The target is CmpK, a cytidylate kinase from Bacillota.

Target sequence: MMNDFVIAIAREFGSGGRIVGELLAQELKVPFYDKELVSLAAKESGFAEEFIQEMEQKRRIDFLNNMYMTSQELPLSEQVFLAQSKAIQEIAKNQSCVIVGRCADYVLRDKKNCIRVFIHAPLELRIKRVKEEYHINKLNLHEYVKKEDKNRGTYYNYFTQEKWGDVQNYHLTIDSSVGIPIVVDVIKTLLTALPGGVVK

The starting design is a helical minibinder of 87 residues: MSAEEILEEIREELEELEENFDEYRFDDEKFEKFKEKFIELLKKALPGYEKKYRELEKAIDELEDMDKDDVFLAMYLFYGFAKRVAR

Predicted complex (target, then binder):
């Protein structure tokens, strides 16, 4: 019987990382999750509300222990991140899947059957994909693509305290200019290295 | 309107968003109008929020700049907060 696996994909904007994730999910016949689906799962589970209530209770306990300072509410962005992180953990718990974005590589970093991948490409190729395949027409597309990467890096670094795209955080970092089908095949080959083996 | 009536309207609006999420996801003008209505109703349900709920005012500012896919979950969390405070 095949063991469960998870593929957590982080990527530069326009690198084709989402496309790789979708193809992997299709070819391996497993669910695909992006940031929208993670948020929906967080809401439907009721998990976010229970987690927030636990954090509020913990803050009250800390206040009593300190005697001087009241607990502060977590910023909304941190509450959203925590709810999404718990949803990622639940999604990955007992099923195989592909998850793109939302720091899934960090959230699942200690999961043994999770392959963590960072997909990058030369800026000029990413600009071309954004224009020709994503059909985004901005006055300065060069700056638009760089800003999207900056936003992703800022988000990741803030919530994880790690460096976005650092080669040490991933089992694989790969330049998608070699071809999207090649990247898919490389990741599928890497899955065979997981304990218990995975069917190609 | 009472706080309970306003909170019930918020619940109904969130159910509408959830059931028709693709319409809101792919129509920025429609989504922005929904967000504005949600914020207005939330403020009405929590009178004096600027003085009593300073963190709520900060959260509203975050909501205005938040990525659309995160805003749905954020609104749901806000509704839960408003219900707890209104008890």
């Amino acid at each position: 019987m095949m063991n469960d696996f998870v593929i957590a994909i982080a990527r530069e904007f326009g690198s084709g990382g989402r496309i790789v994730g979708e193809l992997l999910a299709q070819e391996l016949k497993v669910p695909f999750y992006d940031k929208e689906l993670v948020s929906l799962a967080a809401k439907e589970s009721g998990f976010a509300e229970e987690f927030i209530q636990e954090m509020e209770q913990k803050r009250r306990i800390d206040f009593l222990n300190n005697m001087y300072m009241t607990s502060q509410e977590l910023p909304l962005s941190e509450q959203v991140f925590l709810a999404q992180s718990k949803a990622i953990q639940e999604i990955a718990k007992n099923q195989s899947c592909v998850i793109v974005g939302r720091c899934a590589d960090y959230v699942l970093r200690d999961k043994k059957n999770c392959i963590r991948v960072f997909i990058h490409a030369p800026l000029e190729l990413r600009i071309k994909r954004v224009k020709e395949e994503y059909h985004i027409n901005k006055l300065n597309l060069h700056e638009y693509v760089k800003k999207e990467d900056k936003n992703r890096g800022t988000y990741y670094n803030y919530f994880t305290q790690e460096k976005w795209g650092d080669v040490q955080n991933y089992h694989l970092t790969i330049d998608s200019s070699v071809g999207i089908p090649i990247v898919v095949d490389v990741i599928k080959t890497l899955l065979t290295a997981l304990p218990g083996g995975v069917v190609k | 309107m009472s706080a309970e009536e306003i909170l019930e309207e918020i619940r109904e609006e969130l159910e509408e968003l959830e059931e028709n999420f693709d319409e809101y996801r792919f129509d920025d003008e429609k989504f922005e109008k929904f967000k504005e209505k949600f914020i207005e109703l939330l403020k009405k349900a929590l009178p004096g929020y600027e003085k009593k709920y300073r963190e709520l005012e900060k959260a509203i500012d975050e909501l205005e700049d938040m990525d659309k896919d995160d805003v749905f979950l954020a609104m749901y969390l806000f509704y839960g907060f408003a219900k707890r405070v209104a008890r």

The site is mostly helical. Hydrophobic target residues such as I52, L76 and V80 lie alongside charged ones, including K35, E36, K43 and R102. All structures and effects on binding described here are computed by a prediction model, not measured.

The first trial makes the binder mutation R25→N in helix 1, where the arginine forms a salt bridge with target E36. Predicted binding is essentially unchanged, and the starting sequence remains the working design. Asparagine only grazes E36, which suggests that this bridge adds little here.

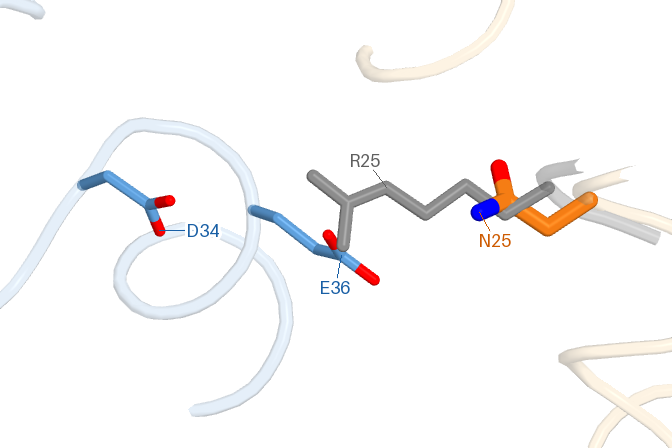
R25→N, with the old side chain in gray, the new one in orange, and target D34 and E36 in blue. Only one of the repeated predictions is pictured each time, with dashes for its possible hydrogen bonds; the text goes by what most predictions agree on, which may be fewer bonds.

K68→L/D69→A alters helix 4. K68 has no stable partner, while D69 rests against target K35, close to the similarly charged E36. The pair outperforms the start in silico and becomes the working design. Both new residues touch target E36, and A69 keeps the K35 contact while gaining a backbone hydrogen bond with target S39. Relief of charge repulsion and added packing are both plausible, but their contributions cannot be separated.

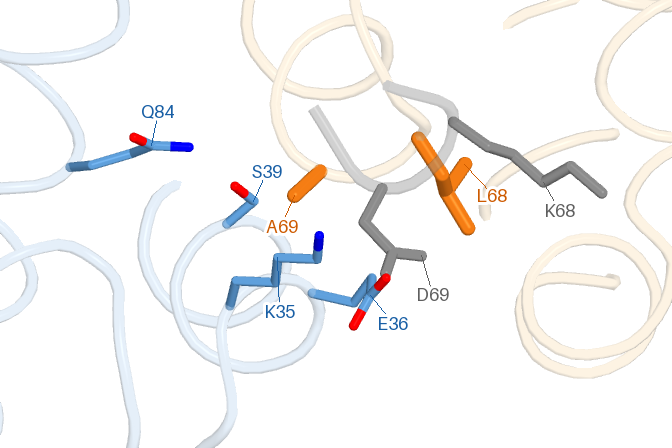
K68→L/D69→A beside target K35, E36, S39 and Q84.

R25→P replaces an arginine that now bridges to target D34, touches E36 and sits near the positive R18. The variant ranks worse. Proline makes no lasting contact, the binder shifts, and its E62 loses contacts with target P75 and L76. Besides removing the charge, proline may distort helix 1.

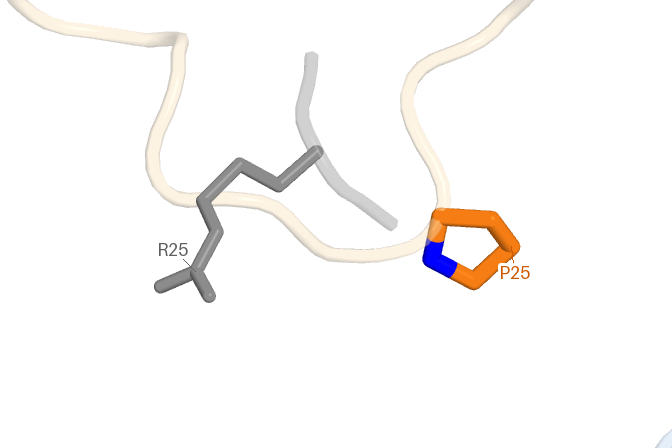
R25→P, with the two binders superimposed.

F21→H/L77→Q exchanges two hydrophobic residues for polar ones. F21 lies against target E36, and L77 sits among target F51, I52, Q79 and V80. Predicted binding is greatly reduced, and the model cannot place the binder reliably. Burying glutamine in a largely nonpolar patch is probably costly, though histidine may share the blame.

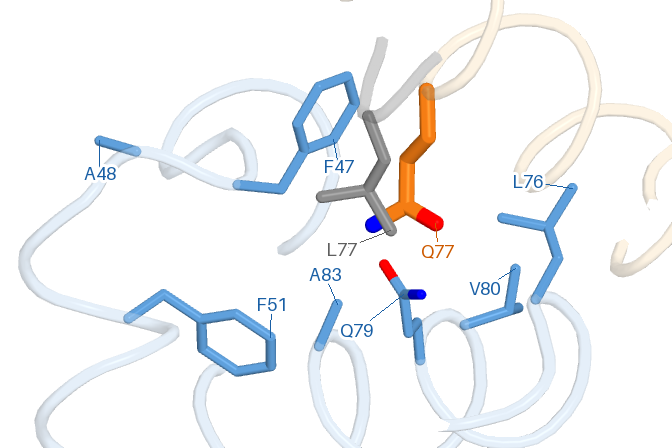
L77→Q among target residues including F51, Q79 and V80.

Next comes E62→R/R84→H. In helix 3, E62 hydrogen-bonds to the backbone of target L76 and S77 and to the S77 side chain; in helix 4, R84 pairs with target E56. The modelled interface deteriorates. R62 only brushes S77, and H84 touches E56 without a salt bridge. Arginine cannot accept hydrogen bonds as a carboxylate does, but either loss could matter.

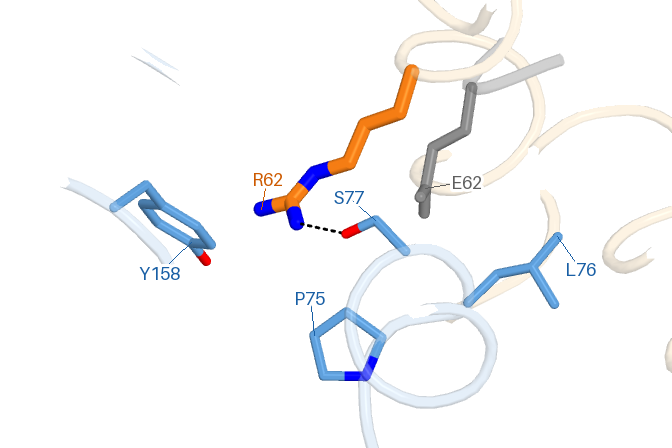
E62→R near target P75, L76, S77 and Y158.

F21→K puts a positive charge where the aromatic ring meets target E36. It underperforms by a wide margin in silico. Lysine does form a salt bridge with E36, but the binder moves and its R25 loses target D34 and E36. A complementary charge apparently cannot substitute for the ring's broad packing surface.

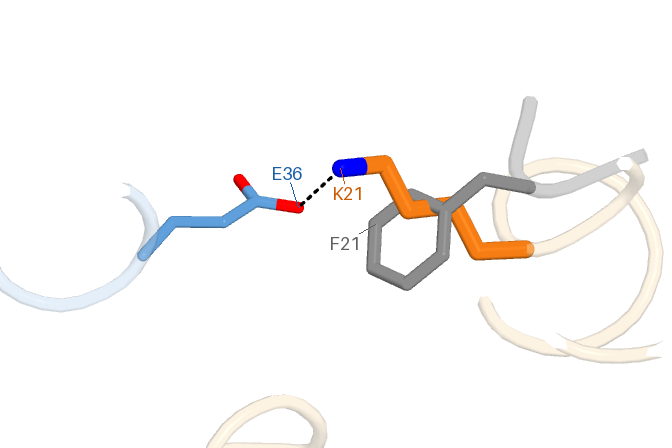
F21→K beside target E36, with the binders superimposed.

In E18→K/L63→V, the helix 1 glutamate pairs with target K43 near E44, and the helix 3 leucine contacts target L76. This trial ranks far worse, yielding no dependable bound arrangement. Repulsion from K43 and a shorter reach toward L76 are both possible causes.

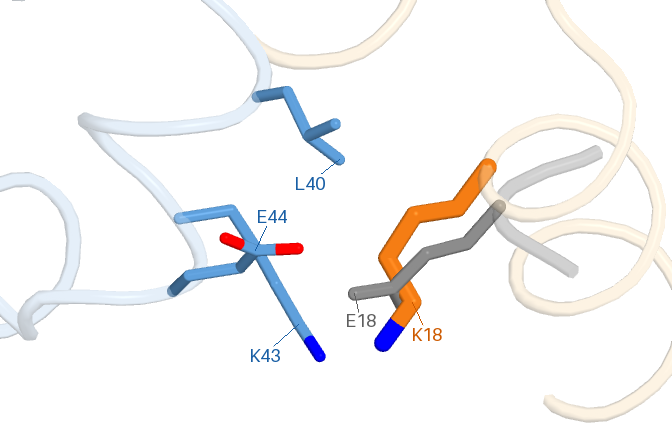
E18→K overlaid on the earlier pose, near target L40, K43 and E44.

L73→M changes a helix 4 residue nestled against target A42, V80, A83 and Q84. Predicted binding improves, and the mutation is carried forward. Methionine retains the last three contacts and reaches target S39 in place of A42. Its longer, unbranched chain probably fits better between the two target helices.

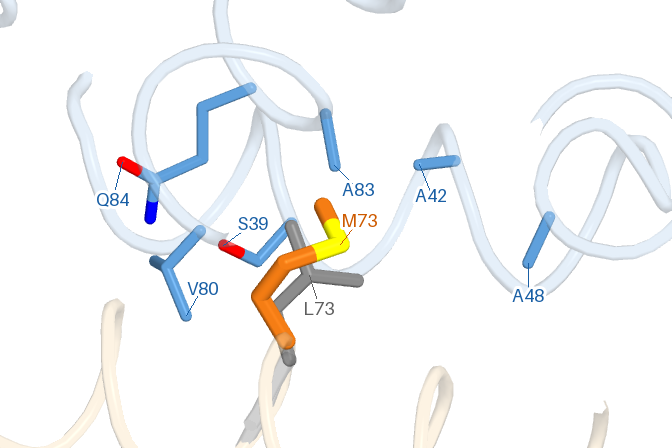
L73→M amid target residues including S39, A42, V80, A83 and Q84.

E55→Q/D70→L/F78→L spans helices 3 and 4. E55 has no consistent contact, and F78 touches target L76. D70 lies against target V80, hydrogen-bonds to Q84 and forms a salt bridge with R102. The modelled interface deteriorates sharply. In a shifted pose, Q55 bonds to the backbone of target L74, L78 loses contact, and L70 meets target V80, R102 and Y155 without the polar bonds. Losing the aspartate's interactions is a likely contributor, though it is not tested alone.

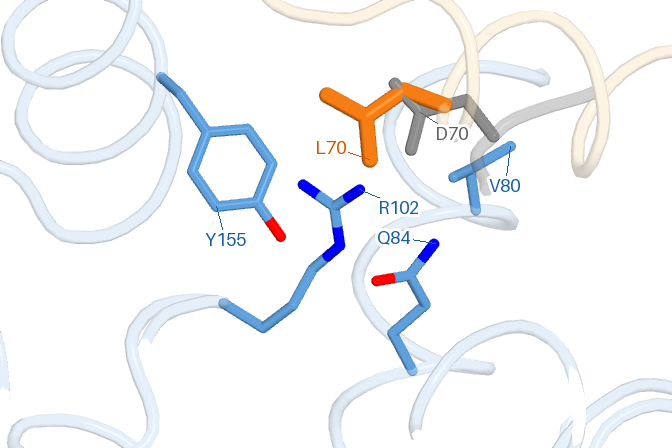
D70→L with target V80, Q84, R102 and Y155.

E62→I/F72→D/A74→Q alters the glutamate bonded to target L76 and S77, a ring lying on target S39, L40 and K43, and an alanine facing L76. The combination ranks far worse, and no trustworthy complex emerges. Lost hydrogen bonds, lost hydrophobic surface and crowding at L76 could each play a part.

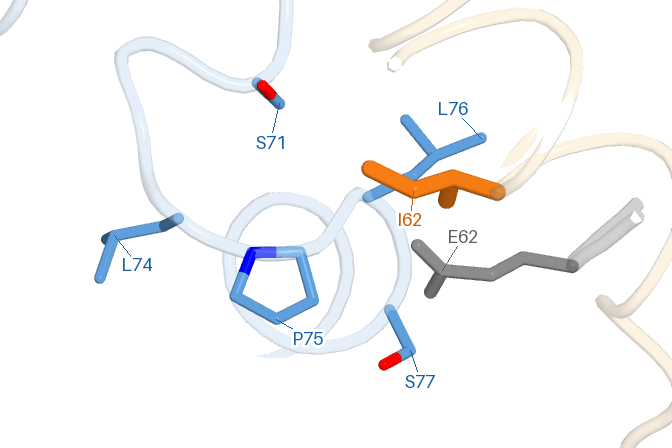
E62→I overlaid on the earlier pose, by target P75, L76 and S77.

Y79→E replaces a helix 4 tyrosine that has no steady hold on the target. It outperforms the working design in silico and is kept. The glutamate makes only glancing contact with target K43. Charge attraction may help, but the contacts do not really explain the gain.

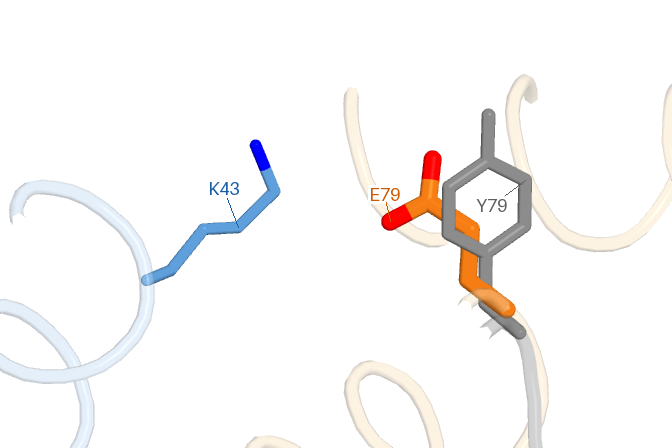
Y79→E near target K43.

L46→A shortens a helix 2 residue that also lacks a regular target partner. Predicted binding is strongly reduced. Alanine likewise makes no stable contact, yet the pose changes and binder R25 loses its bridge to target D34. The effect seems indirect, perhaps through looser packing of the binder's own helices.

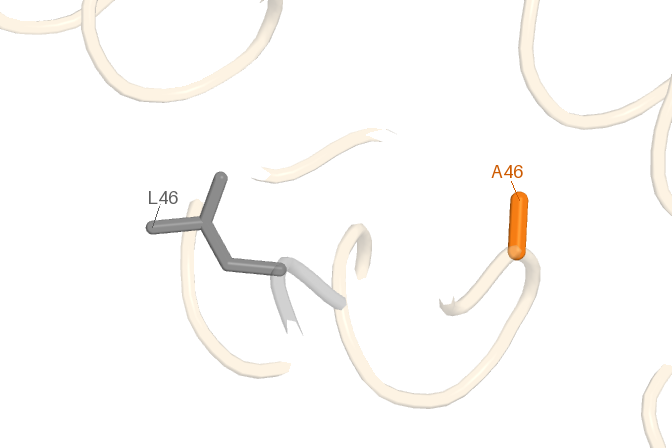
L46→A, with the two binders superimposed.

In E55→N/F72→M/F81→A, E55 now touches target M69, F72 covers target S39, L40 and K43, and F81 skims target I52. The modelled interface improves, so all three mutations join the working design. M72 keeps S39 and L40, while N55 and A81 lightly touch target E73 and I52, respectively. Elsewhere, binder F21, M73 and L77 gain contacts with target L37, F47 and A48, in that order, although binder E18 loses its bridge to target K43. Smaller side chains may let the hydrophobic face settle closer, but no single mutation can be credited.

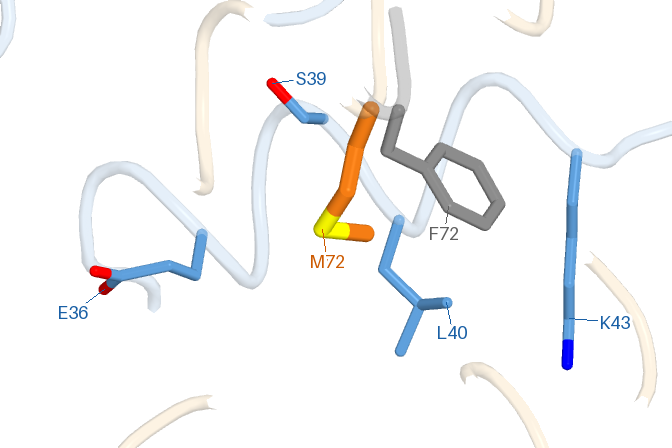
F72→M beside target E36, S39, L40 and K43.

F21→Q replaces a ring that now spans target E36, L37 and L40. The variant ranks far worse. Glutamine scarcely reaches E36 and L40, and binder M72 and M73 lose some of their packing, despite new salt bridges elsewhere. Together with the lysine and histidine trials, this suggests that position 21 needs hydrophobic bulk.

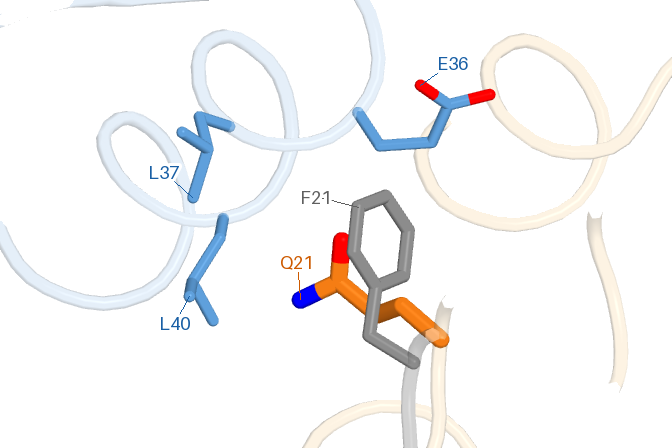
F21→Q by target E36, L37 and L40, with the binders superimposed.

R25→S removes an arginine now bridging both target D34 and E36. It underperforms in silico, and serine finds no lasting partner. The arginine may matter more once it engages D34, which would reconcile this result with the earlier tolerance of asparagine.

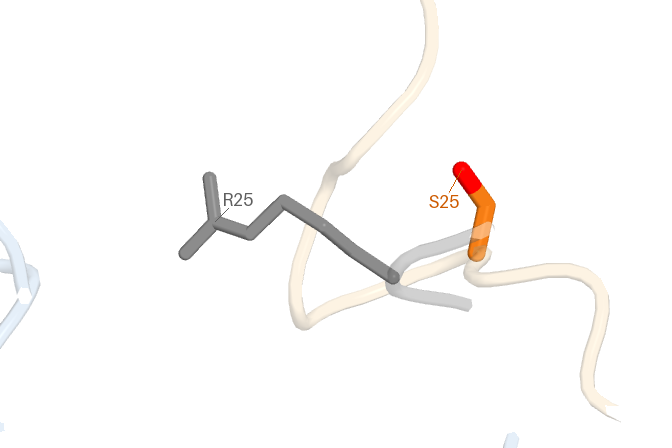
R25→S, with the two binders superimposed.

The best design carries E55→N/K68→L/D69→A/F72→M/L73→M/Y79→E/F81→A. It ranks far better than the start, and its interface is predicted with confidence.

Final sequence: MSAEEILEEIREELEELEENFDEYRFDDEKFEKFKEKFIELLKKALPGYEKKYRNLEKAIDELEDMDLADVMMAMYLFEGAAKRVAR

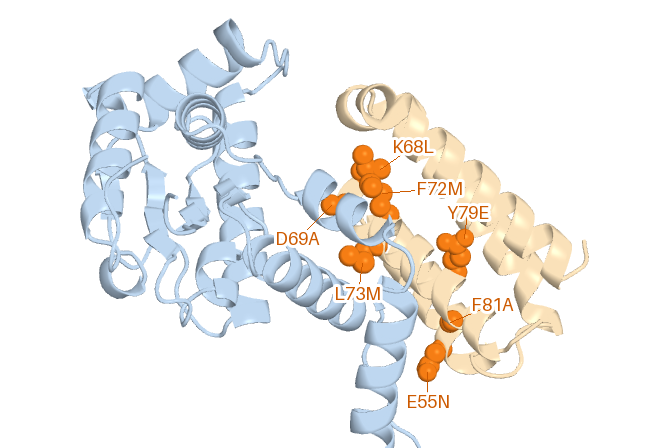
The final complex, with the target in pale blue, the binder in pale orange and the changed side chains as orange spheres.

Against this target, the predictions favor a hydrophobic face with a few well-placed polar anchors. Binder M73 and L77 cover the patch around target F47, A48, V80 and A83, with flexible methionine preferred over leucine at 73. Binder A59, L63, M66, A74 and F78 surround target L76, while the aromatic F21 lies across target E36, L37 and L40. Nonpolar residues at binder positions 68 and 69 are favored as a pair, as is glutamate over tyrosine at 79.

The binder's polar anchors appear to be E62 for target L76 and S77, D70 for target Q84 and R102, and R25 for target D34 and E36, although E62 and D70 are changed only in combination with other residues. The predictions argue against polar replacements at binder position 21, and probably at 77, against proline or serine at 25, and against trimming L46, even though it makes no steady contact with the target.